The target is a JAB domain-containing protein.

Target sequence: MQFFIDLTEKQHDVIWRHLLPEGATQESAAFIFAEFHEDNKTLLLKAQDYFLVEQDGFIAQYDDYIELSDESRISIIKQAHQTNTALIELHSHPFDSPWSAAFSIADMNGFEETVPHMWWRLPGRPYAAIVVSPRGFDSLVWQKDPNSPECLSALRVDKKVLKPTGMTLGGKHVISK

Starting antibody Fv, with each chain numbered sequentially: VH: DVQLQESGPGLVKPSQSLSLTCSVTGYSITKVKSVNWIRQFPGNKLEWMGYIWPRGMMFYNPSLKNRVSITRDTSKNQFFLKLNSVTAEDTARYYCTRFRKRYMYWGQGTLVTVSA VL: DIVMTQSQKFMSTSVGDRVSITCKASQNIGKYLAWYQQKPGQSPKLLIYSASNRKTGVPDRFTGSGSGTDFTLTINNMKSEDLADYFCQQILVLPLTFGAGTKLELK

Here is the predicted structure of the unmutated complex.
């Protein structure tokens, strides 16, 4: 199964500028509300709208960790429900390193709680996450169940095809024996 | 409070397999689905051995050359470490740990000696 | 793998001193660094997360600083209960890696 996320160039520019502004030192977050289309070979998430999380939308925001307020999370879920869209969460790693474009252990542990909750609140919908950095991005897609993510095949920005690093799941390390 | 307690044989002969248990109390591991295994050698060097994440997502240190496996049993509320083909260089204190939000929580550790 | 180097294995100190323990990462890890204290017979205990944030309950005489590749744990007004081993750990990528430790000893 191949997994795609589609954005317009304007959507990509606005979201990435928010996530990685010049001189950024703290992690930032955003959400995409995407219509979703699935067949036997492909899951497509096509962005319809987005939400840029402002500083007051966090209860914790650090260089390497963020946590949304309950109010922000409820609002985002309500919008996804009302618009019949799937959620894509995004956050940034604002440092220049070969490994910055991969989800951290903290991110992966956060998904352990967040993704099952989102599946319960938005049943029948896929969920996705993107981490962006100066070195590129990585992305995970939950399509089958909330505990079994897969790597995104590509992010498509109008005519451009952008590949994730794949470092989170498919890197140098043993995944399964 | 979540507590982690390691247990195992204490003494293992070379070329055999080392098997350890991490018992979790305070939470069901249907909710706490992930742990790391970390070992500390004589001389205090720490080595991360691997990490189990929900539904068969396991990540192992390549330095262990595929000798390691991490599993779980939710009915017993336990995680397991198996290390094959051990040598004296595998003598260490073995910890199970979990990462929750920004903190890593450590068990007490269990000493395993590999000796003829 | 990201190598974490604590260049001094031992540091001699006295009660009341200001002590600085260094840790160097082989590559840029941002602020994805933790500091641990370990006393004999005990498991490591977290002191500092995200390079500079104290865990709840850690005295404010412990401060962490640095980002990128160079990190420092500073103990101001050292106390006898601070005699321990201190380790840094990167938590950015797998495999997670640790410094070799620095042991504080009395002069």
């Amino acid at each position: 199964m191949q997994f795609f996320i589609d954005l317009t160039e304007k959507q990509h520019d606005v979201i990435w500028r928010h996530l990685l502004p010049e001189g950024a030192t703290q992690e930032s977050a955003a959400f995409i509300f995407a219509e979703f289309h699935e067949d036997n070979k492909t899951l497509l998430l096509k962005a319809q709208d987005y939400f840029l999380v402002e500083q007051d939308g966090f209860i914790a925001q650090y260089d390497d960790y963020i946590e949304l307020s309950d109010e922000s999370r409820i609002s985002i879920i309500k919008q996804a429900h009302q618009t019949n869209t799937a959620l894509i969460e995004l956050h940034s790693h604002p440092f220049d390193s070969p490994w910055s474009a991969a989800f951290s252990i903290a991110d992966m542990n956060g998904f352990e709680e967040t993704v099952p909750h989102m599946w319960w609140r938005l049943p029948g919908r896929p969920y996705a996450a993107i981490v962006v950095s100066p070195r590129g991005f990585d992305s995970l897609v939950w399509q089958k169940d909330p505990n079994s993510p897969e790597c995104l095949s590509a992010l498509r920005v109008d005519k451009k095809v952008l590949k994730p690093t794949g470092m989170t799941l498919g890197g140098k390390h043993v995944i399964s024996k | 409070d979540v507590q982690l307690q390691e247990s195992g044989p204490g003494l293992v002969k070379p070329s055999q397999s080392l098997s350890l248990t991490c018992s979790v109390t305070g939470y069901s591991i249907t909710k706490v689905k992930s742990v790391n295994w970390i070992r500390q050698f004589p001389g205090n060097k720490l080595e991360w051995m691997g990490y189990i994440w929900p539904r068969g997502m396991m990540f192992y240190n390549p330095s262990l050359k595929n000798r390691v496996s991490i599993t779980r049993d939710t009915s017993k509320n336990q995680f397991f470490l198996k290390l094959n083909s051990v040598t004296a260089e595998d003598t260490a204190r073995y910890y199970c740990t979990r990462f929750r939000k920004r903190y890593m929580y450590w068990g007490q550790g269990t000493l395993v000696t590999v000796s003829a | 793998d990201i190598v974490m180097t604590q260049s001094q294995k031992f540091m001699s100190t006295s009660v009341g001193d200001r002590v600085s323990i260094t840790c160097k990462a082989s590559q840029n890890i941002g602020k994805y660094l933790a500091w641990y204290q370990q006393k004999p017979g005990q498991s490591p205990k977290l002191l500092i997360y995200s390079a500079s944030n104290r865990k709840t309950g850690v005295p404010d005489r412990f401060t962490g600083s640095g980002s990128g590749t160079d990190f420092t744990l500073t103990i101001n007004n050292m106390k006898s209960e601070d005699l321990a081993d201190y380790f840094c750990q990167q938590i950015l990528v797998l495999p997670l890696t640790f410094g070799a430790g620095t042991k504080l000893e009395l002069k």

Every structure and outcome described here is a computed prediction, not a measurement.

## Step 1: VH S34G, Y51E and F99Y

Together, the VH swaps S34G, Y51E and F99Y are predicted to weaken binding greatly. In the parent sequence, VH Ser34 hydrogen-bonds to target Asn109 and Glu112, and VH Tyr51 also bonds to Asn109. VH Phe99 rests against target Ile105 and Asn109. The variant cannot be placed reliably, so lost hydrogen bonding is only a possible explanation. The swaps are dropped.

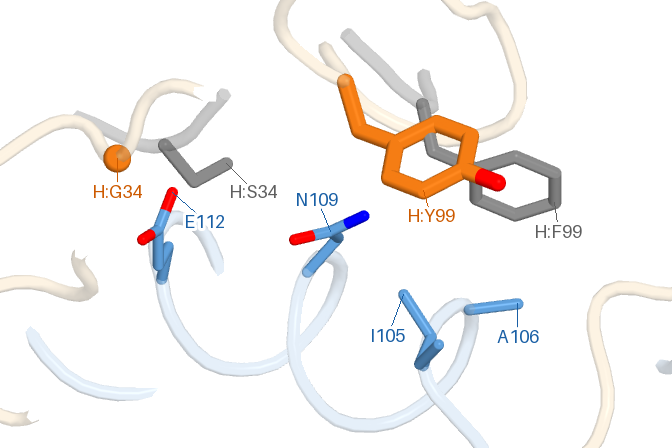
VH F99Y and S34G near target Ile105, Asn109 and Glu112, with old side chains gray, new ones orange and target residues blue. Here and below, any dashes link polar atoms that lie close in one sampled model; a bond that most other predictions lack is treated as absent in the text.

## Step 2: VH F99V

With VH F99V, the design ranks about the same, and the parent sequence stands. Valine keeps the contact with target Ile105 and the backbone hydrogen bond to Asn109, while trading packing against Asn109 for Ala106. Elsewhere, VH Arg98 gains a salt bridge to target Glu112, and VH Met57 leaves target Leu169. The aromatic ring appears dispensable.

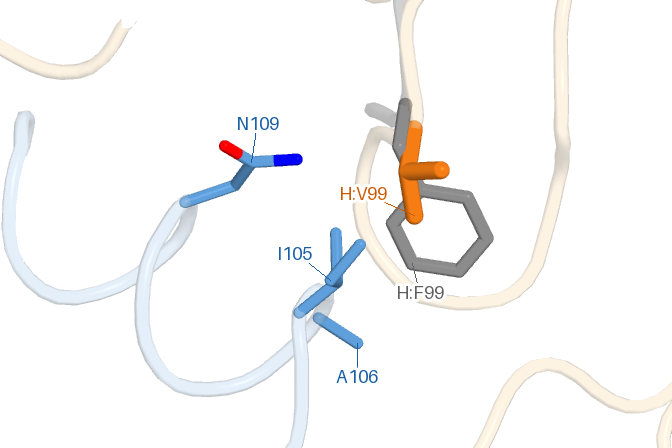
VH F99V beside target Ile105, Ala106 and Asn109.

## Step 3: VH S34G and G56K, VL Y32F

The combination of VH S34G, VH G56K and VL Y32F ranks worse and is discarded. It removes the hydroxyls through which VH Ser34 bonds to target Asn109 and Glu112, and VL Tyr32 to target Glu27 and His93. It also puts a long, positive side chain where VH Gly56 only grazes target Ile175 and Ser176. No dependable model of the complex emerges, and no single swap can be blamed.

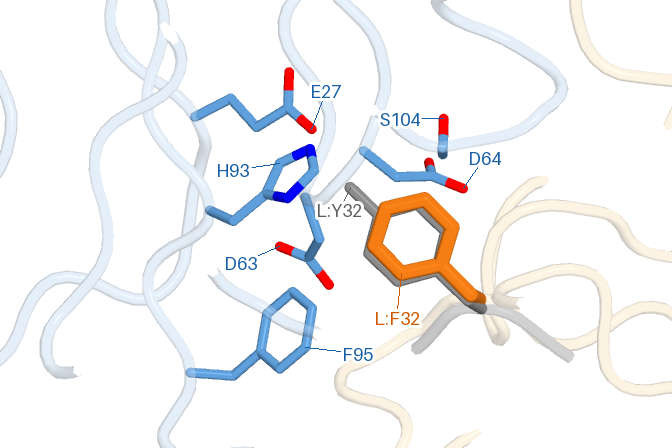
VL Y32F among target Glu27, Asp64, His93, Phe95 and Ser104.

## Step 4: VH F59V and R102M, VL G30V

Introducing VH F59V, VH R102M and VL G30V is computed to be highly unfavorable, so none is kept. Beforehand, VH Phe59 lies against target Leu169, VH Arg102 lies along target Tyr62 and Tyr65, and VL Gly30 just reaches target Phe95. The new contacts are uncertain. The VH swaps may sacrifice useful packing, while a branched valine may crowd the space that glycine leaves open.

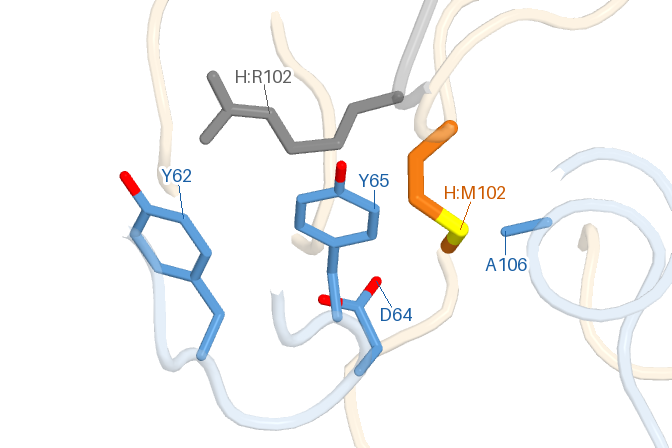
VH R102M, laid onto the earlier design's pose, near target Tyr62 and Tyr65.

## Step 5: VH F59Y, Y60P and K101G

VH F59Y, Y60P and K101G are jointly predicted to weaken binding and are not retained. In the parent sequence, VH Phe59 meets target Leu169, whereas VH Tyr60 only brushes target His173 and VH Lys101 makes marginal contact with target Tyr65, Glu67 and Ala106. Proline restricts the backbone and glycine loosens it, so either could disturb a loop. The variant's placement is too uncertain to confirm this.

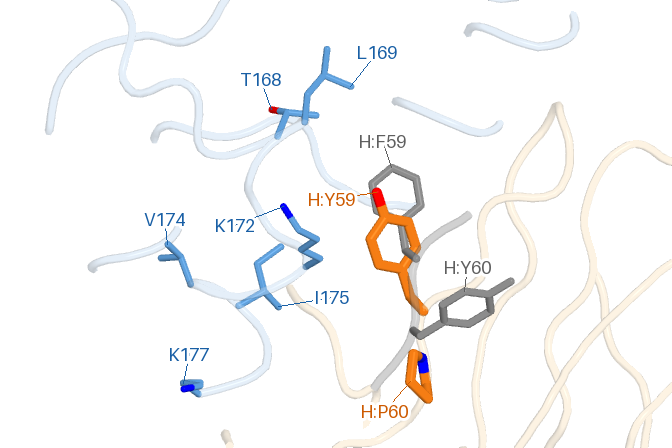
VH F59Y and Y60P near target Leu169, Lys172, Val174 and Ile175.

## Step 6: VH G56D

The single swap VH G56D ranks better and enters the parent sequence. Like the glycine, the aspartate only skims target Ile175 and Ser176, and now Val174 too, so its own contacts do not explain the gain. Elsewhere, VH Tyr51 gains packing against target Ile105, and VH Phe59 against target His173. VL Ile2 and Gln27 lose contact with target Trp99, and VL Asn28 loses its packing against target Asp96. The benefit may come indirectly from a shift in how the Fv sits.

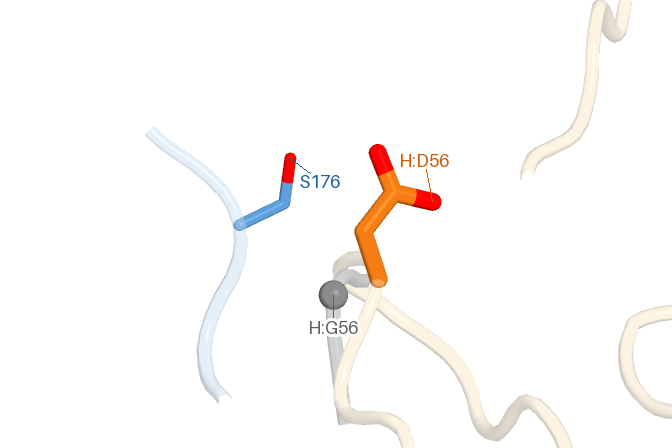
VH G56D beside target Ser176.

## Step 7: VH M58I, VL Y32F and V93S

As a set, VH M58I, VL Y32F and VL V93S are computed to be favorable, and all are carried forward. VH Met58 touches target Val174 and shares a backbone hydrogen bond with it, whereas isoleucine bonds to the backbone of Ile175. VL Phe32 gives up the hydrogen bonds to target Glu27 and His93, but its ring stays nestled among Asp64, His93, Phe95 and Ser104. VL Ser93 contacts target Trp99, as valine does.

The hydroxyl at VL position 32 thus seems unnecessary, which suggests that the loss in step 3 involves the accompanying swaps. Which swap supplies the present gain is unresolved.

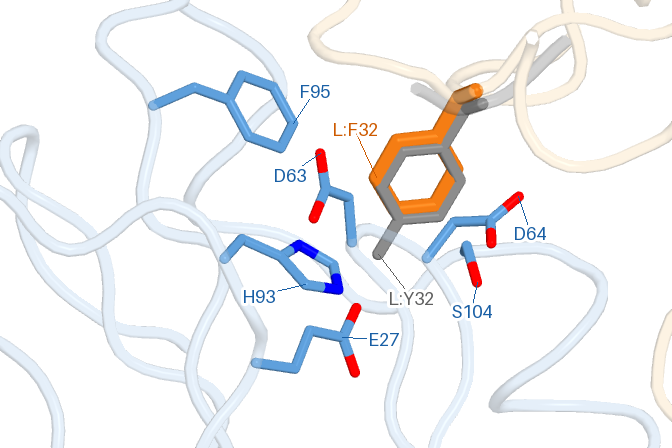
VL Y32F with target Glu27, Asp64, His93, Phe95 and Ser104.

## Step 8: VH R98I, R100L and K101D

The variant carrying VH R98I, R100L and K101D ranks far worse and is set aside. In the parent sequence, VH Arg100 forms a salt bridge with target Glu113, and VH Lys101 forms one with target Glu67 while leaning on Tyr65. VH Arg98 has no consistent target partner. Although the variant's position is unresolved, stripping positive charge from this loop and adding an aspartate plausibly makes it a poor match for the target's glutamates.

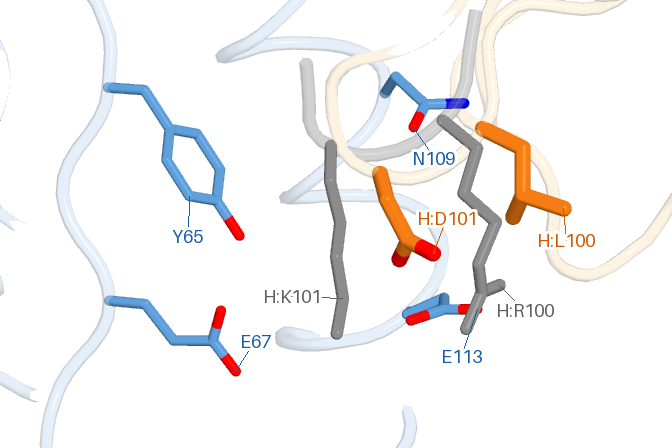
VH K101D and R100L, laid onto the earlier design's pose, near target Tyr65, Glu67 and Glu113.

## Step 9: VH F59Y

On its own, VH F59Y is predicted to weaken binding sharply, so phenylalanine stays. Its ring contacts target Leu169 and Val174, and tyrosine retains only Val174. A new contact between VL Leu94 and target His173 does not compensate. The added hydroxyl probably fits poorly against this nonpolar patch, which may also contribute to the result of step 5.

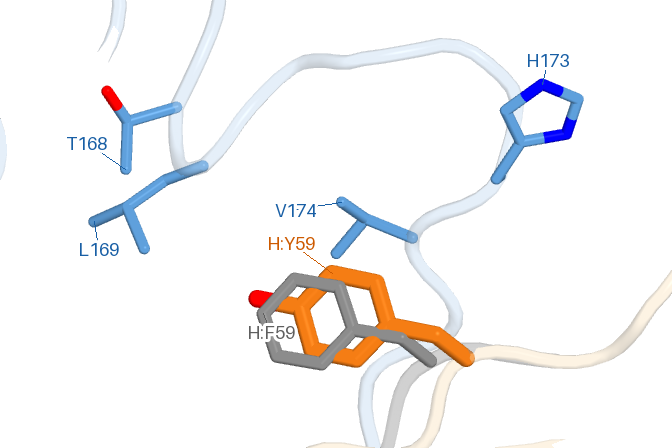
VH F59Y near target Thr168, Leu169, His173 and Val174.

## Step 10: VH W53V and R55A, VL K31S

Combining VH W53V and R55A with VL K31S is computed to be strongly unfavorable, and the parent sequence is unchanged. VH Trp53 presses against target Met108, but valine finds no lasting contact. VH Arg55 pairs with target Asp145 and touches Asn147, while alanine meets only Ser148. VL Ser31 remains against target Asp63, with a hydrogen bond replacing the salt bridge. Nearby, VH Lys33 gains contact with target Asn147 and loses its backbone hydrogen bond to Glu112. The loss of aromatic bulk and charge pairing is a likely cause, though their shares cannot be separated.

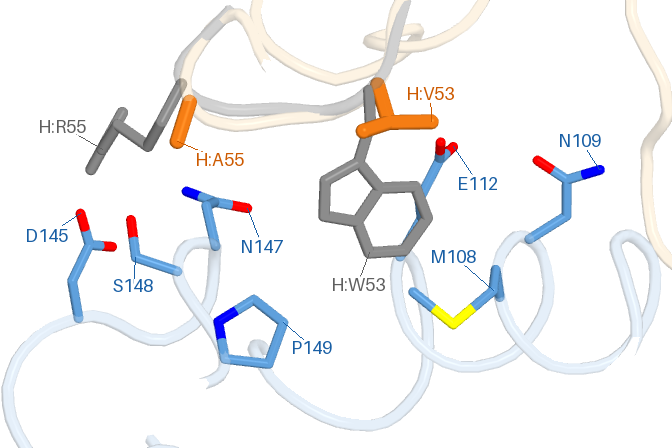
VH W53V and R55A near target Met108, Asp145, Asn147 and Ser148.

## Step 11: VH W53V, R55A and M57L

With VH W53V, R55A and M57L, the design ranks much worse and is rejected. The swaps remove the tryptophan at target Met108 and the arginine at Asp145, and replace the methionine at Leu169 with a branched side chain. The resulting complex cannot be modelled with confidence. Two large losses now share VH W53V and R55A, which points toward this pair without distinguishing between them.

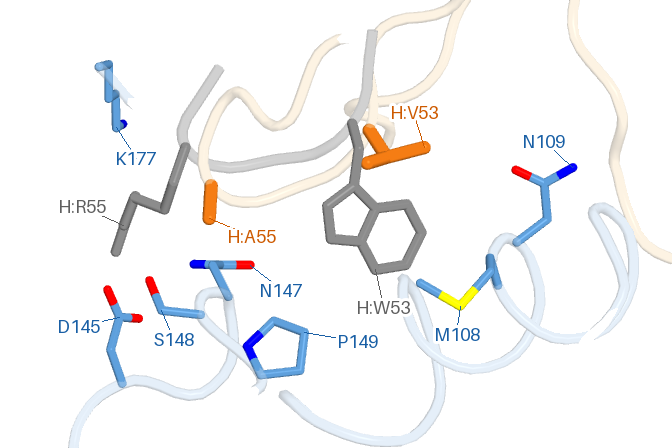
VH W53V and R55A with target Met108, Asp145, Asn147 and Pro149.

## Step 12: VH R100H

VH R100H leaves predicted binding essentially unchanged and is not adopted. Arginine forms a salt bridge with target Glu113, whereas histidine makes only glancing contact with Asn109 and Glu113. That bridge seems to contribute little, so its loss alone is unlikely to explain step 8.

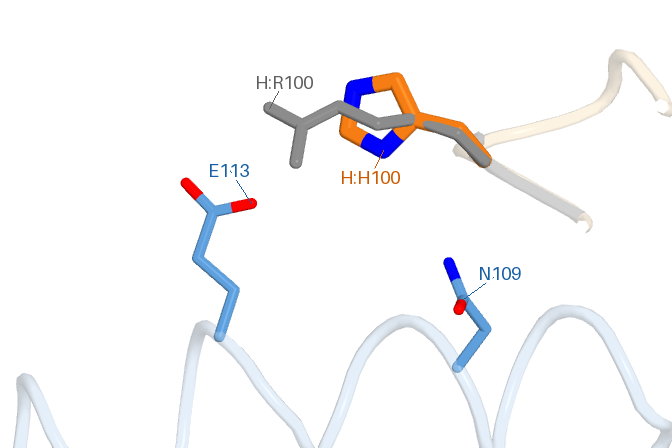
VH R100H beside target Asn109 and Glu113.

## Step 13: VL N53M

The VL swap N53M is computed to be roughly neutral, and asparagine is retained. Both side chains sit against target Tyr62, and the variant adds a contact between VH Met57 and target Ile175. This VL position appears to accept either a polar amide or a nonpolar thioether.

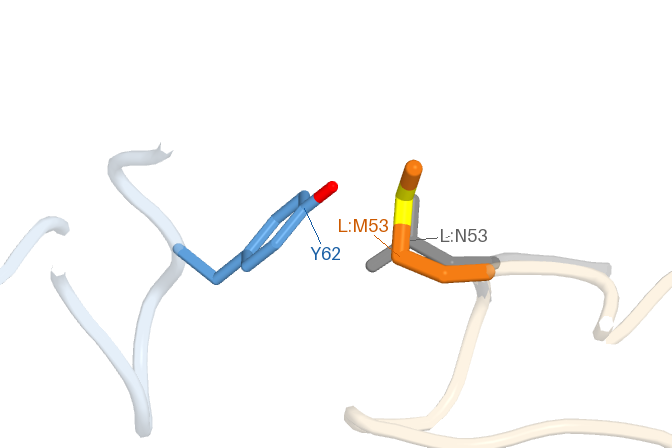
VL N53M beside target Tyr62.

## Step 14: VH F99V, VL I91M and P95Q

Together, VH F99V, VL I91M and VL P95Q are predicted to strengthen binding greatly, and all are kept. VH Val99 preserves the contact with target Ile105 and the backbone hydrogen bond to Asn109, but loses the ring's packing against Asn109. VL Met91 only grazes target Ser104 and Ile105, as isoleucine does, and no longer reaches Asp64. VL Pro95 lightly touches target His173, while glutamine has no stable partner.

Elsewhere, VH Trp53 gains a hydrogen bond to target Glu112, and VH Lys33 bonds to that glutamate's backbone in place of a bond from its own backbone. VH Met57 also reaches target Lys172. Because VH F99V alone is neutral on an earlier parent sequence, the gain may depend on the VL swaps or the combination, perhaps through these indirect adjustments.

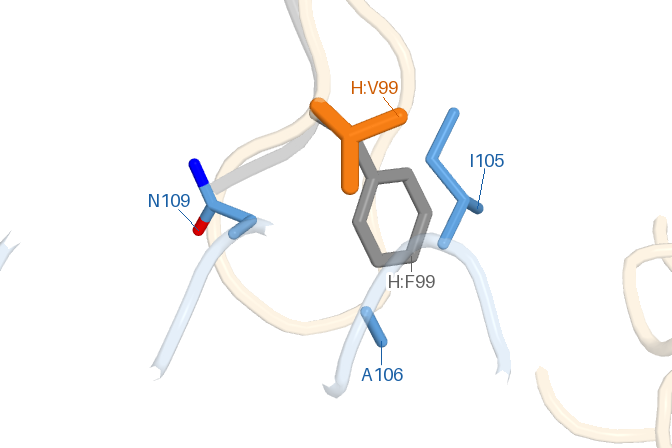
VH F99V with target Ile105, Ala106 and Asn109.

## Final design and target preferences

The best design comes from step 14 and carries VH G56D, M58I and F99V with VL Y32F, I91M, V93S and P95Q. It ranks far better than the start, and its interface is predicted with confidence.

Final sequence: VH: DVQLQESGPGLVKPSQSLSLTCSVTGYSITKVKSVNWIRQFPGNKLEWMGYIWPRDMIFYNPSLKNRVSITRDTSKNQFFLKLNSVTAEDTARYYCTRVRKRYMYWGQGTLVTVSA VL: DIVMTQSQKFMSTSVGDRVSITCKASQNIGKFLAWYQQKPGQSPKLLIYSASNRKTGVPDRFTGSGSGTDFTLTINNMKSEDLADYFCQQMLSLQLTFGAGTKLELK

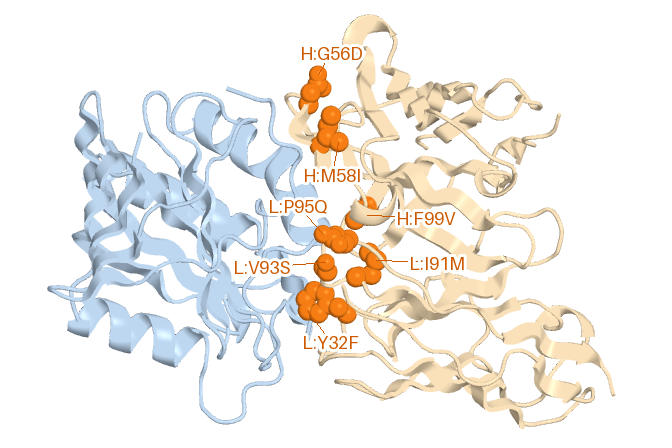
The final complex, with the target pale blue, the binder pale orange and side chains that differ from the start as orange spheres.

The predictions favor large, water-avoiding side chains at the target's nonpolar patches. The clearest case is VH Phe59 against target Leu169, with VH Trp53 against Met108 supported by grouped swaps. In the final model, VL Phe32 and Leu92 meet target Phe95, and a compact valine at VH position 99 suffices beside target Ile105. Aspartate is favored over glycine at VH position 56, despite little direct contact.

Around these patches, the favored designs offer positive charge to acidic target residues: VH Arg55 to Asp145, VH Lys101 to Glu67 and VL Lys31 to Asp63. They also keep the small, polar VH Ser34 at target Glu112 and VH Arg102 along target Tyr62 and Tyr65, although none of these is tested alone. VH position 100 tolerates histidine, and VL position 53 tolerates methionine. The predictions argue against adding a hydroxyl to VH Phe59, shrinking VH Trp53 and Arg55 together, or replacing the basic cluster at VH positions 98, 100 and 101 with nonpolar and acidic side chains.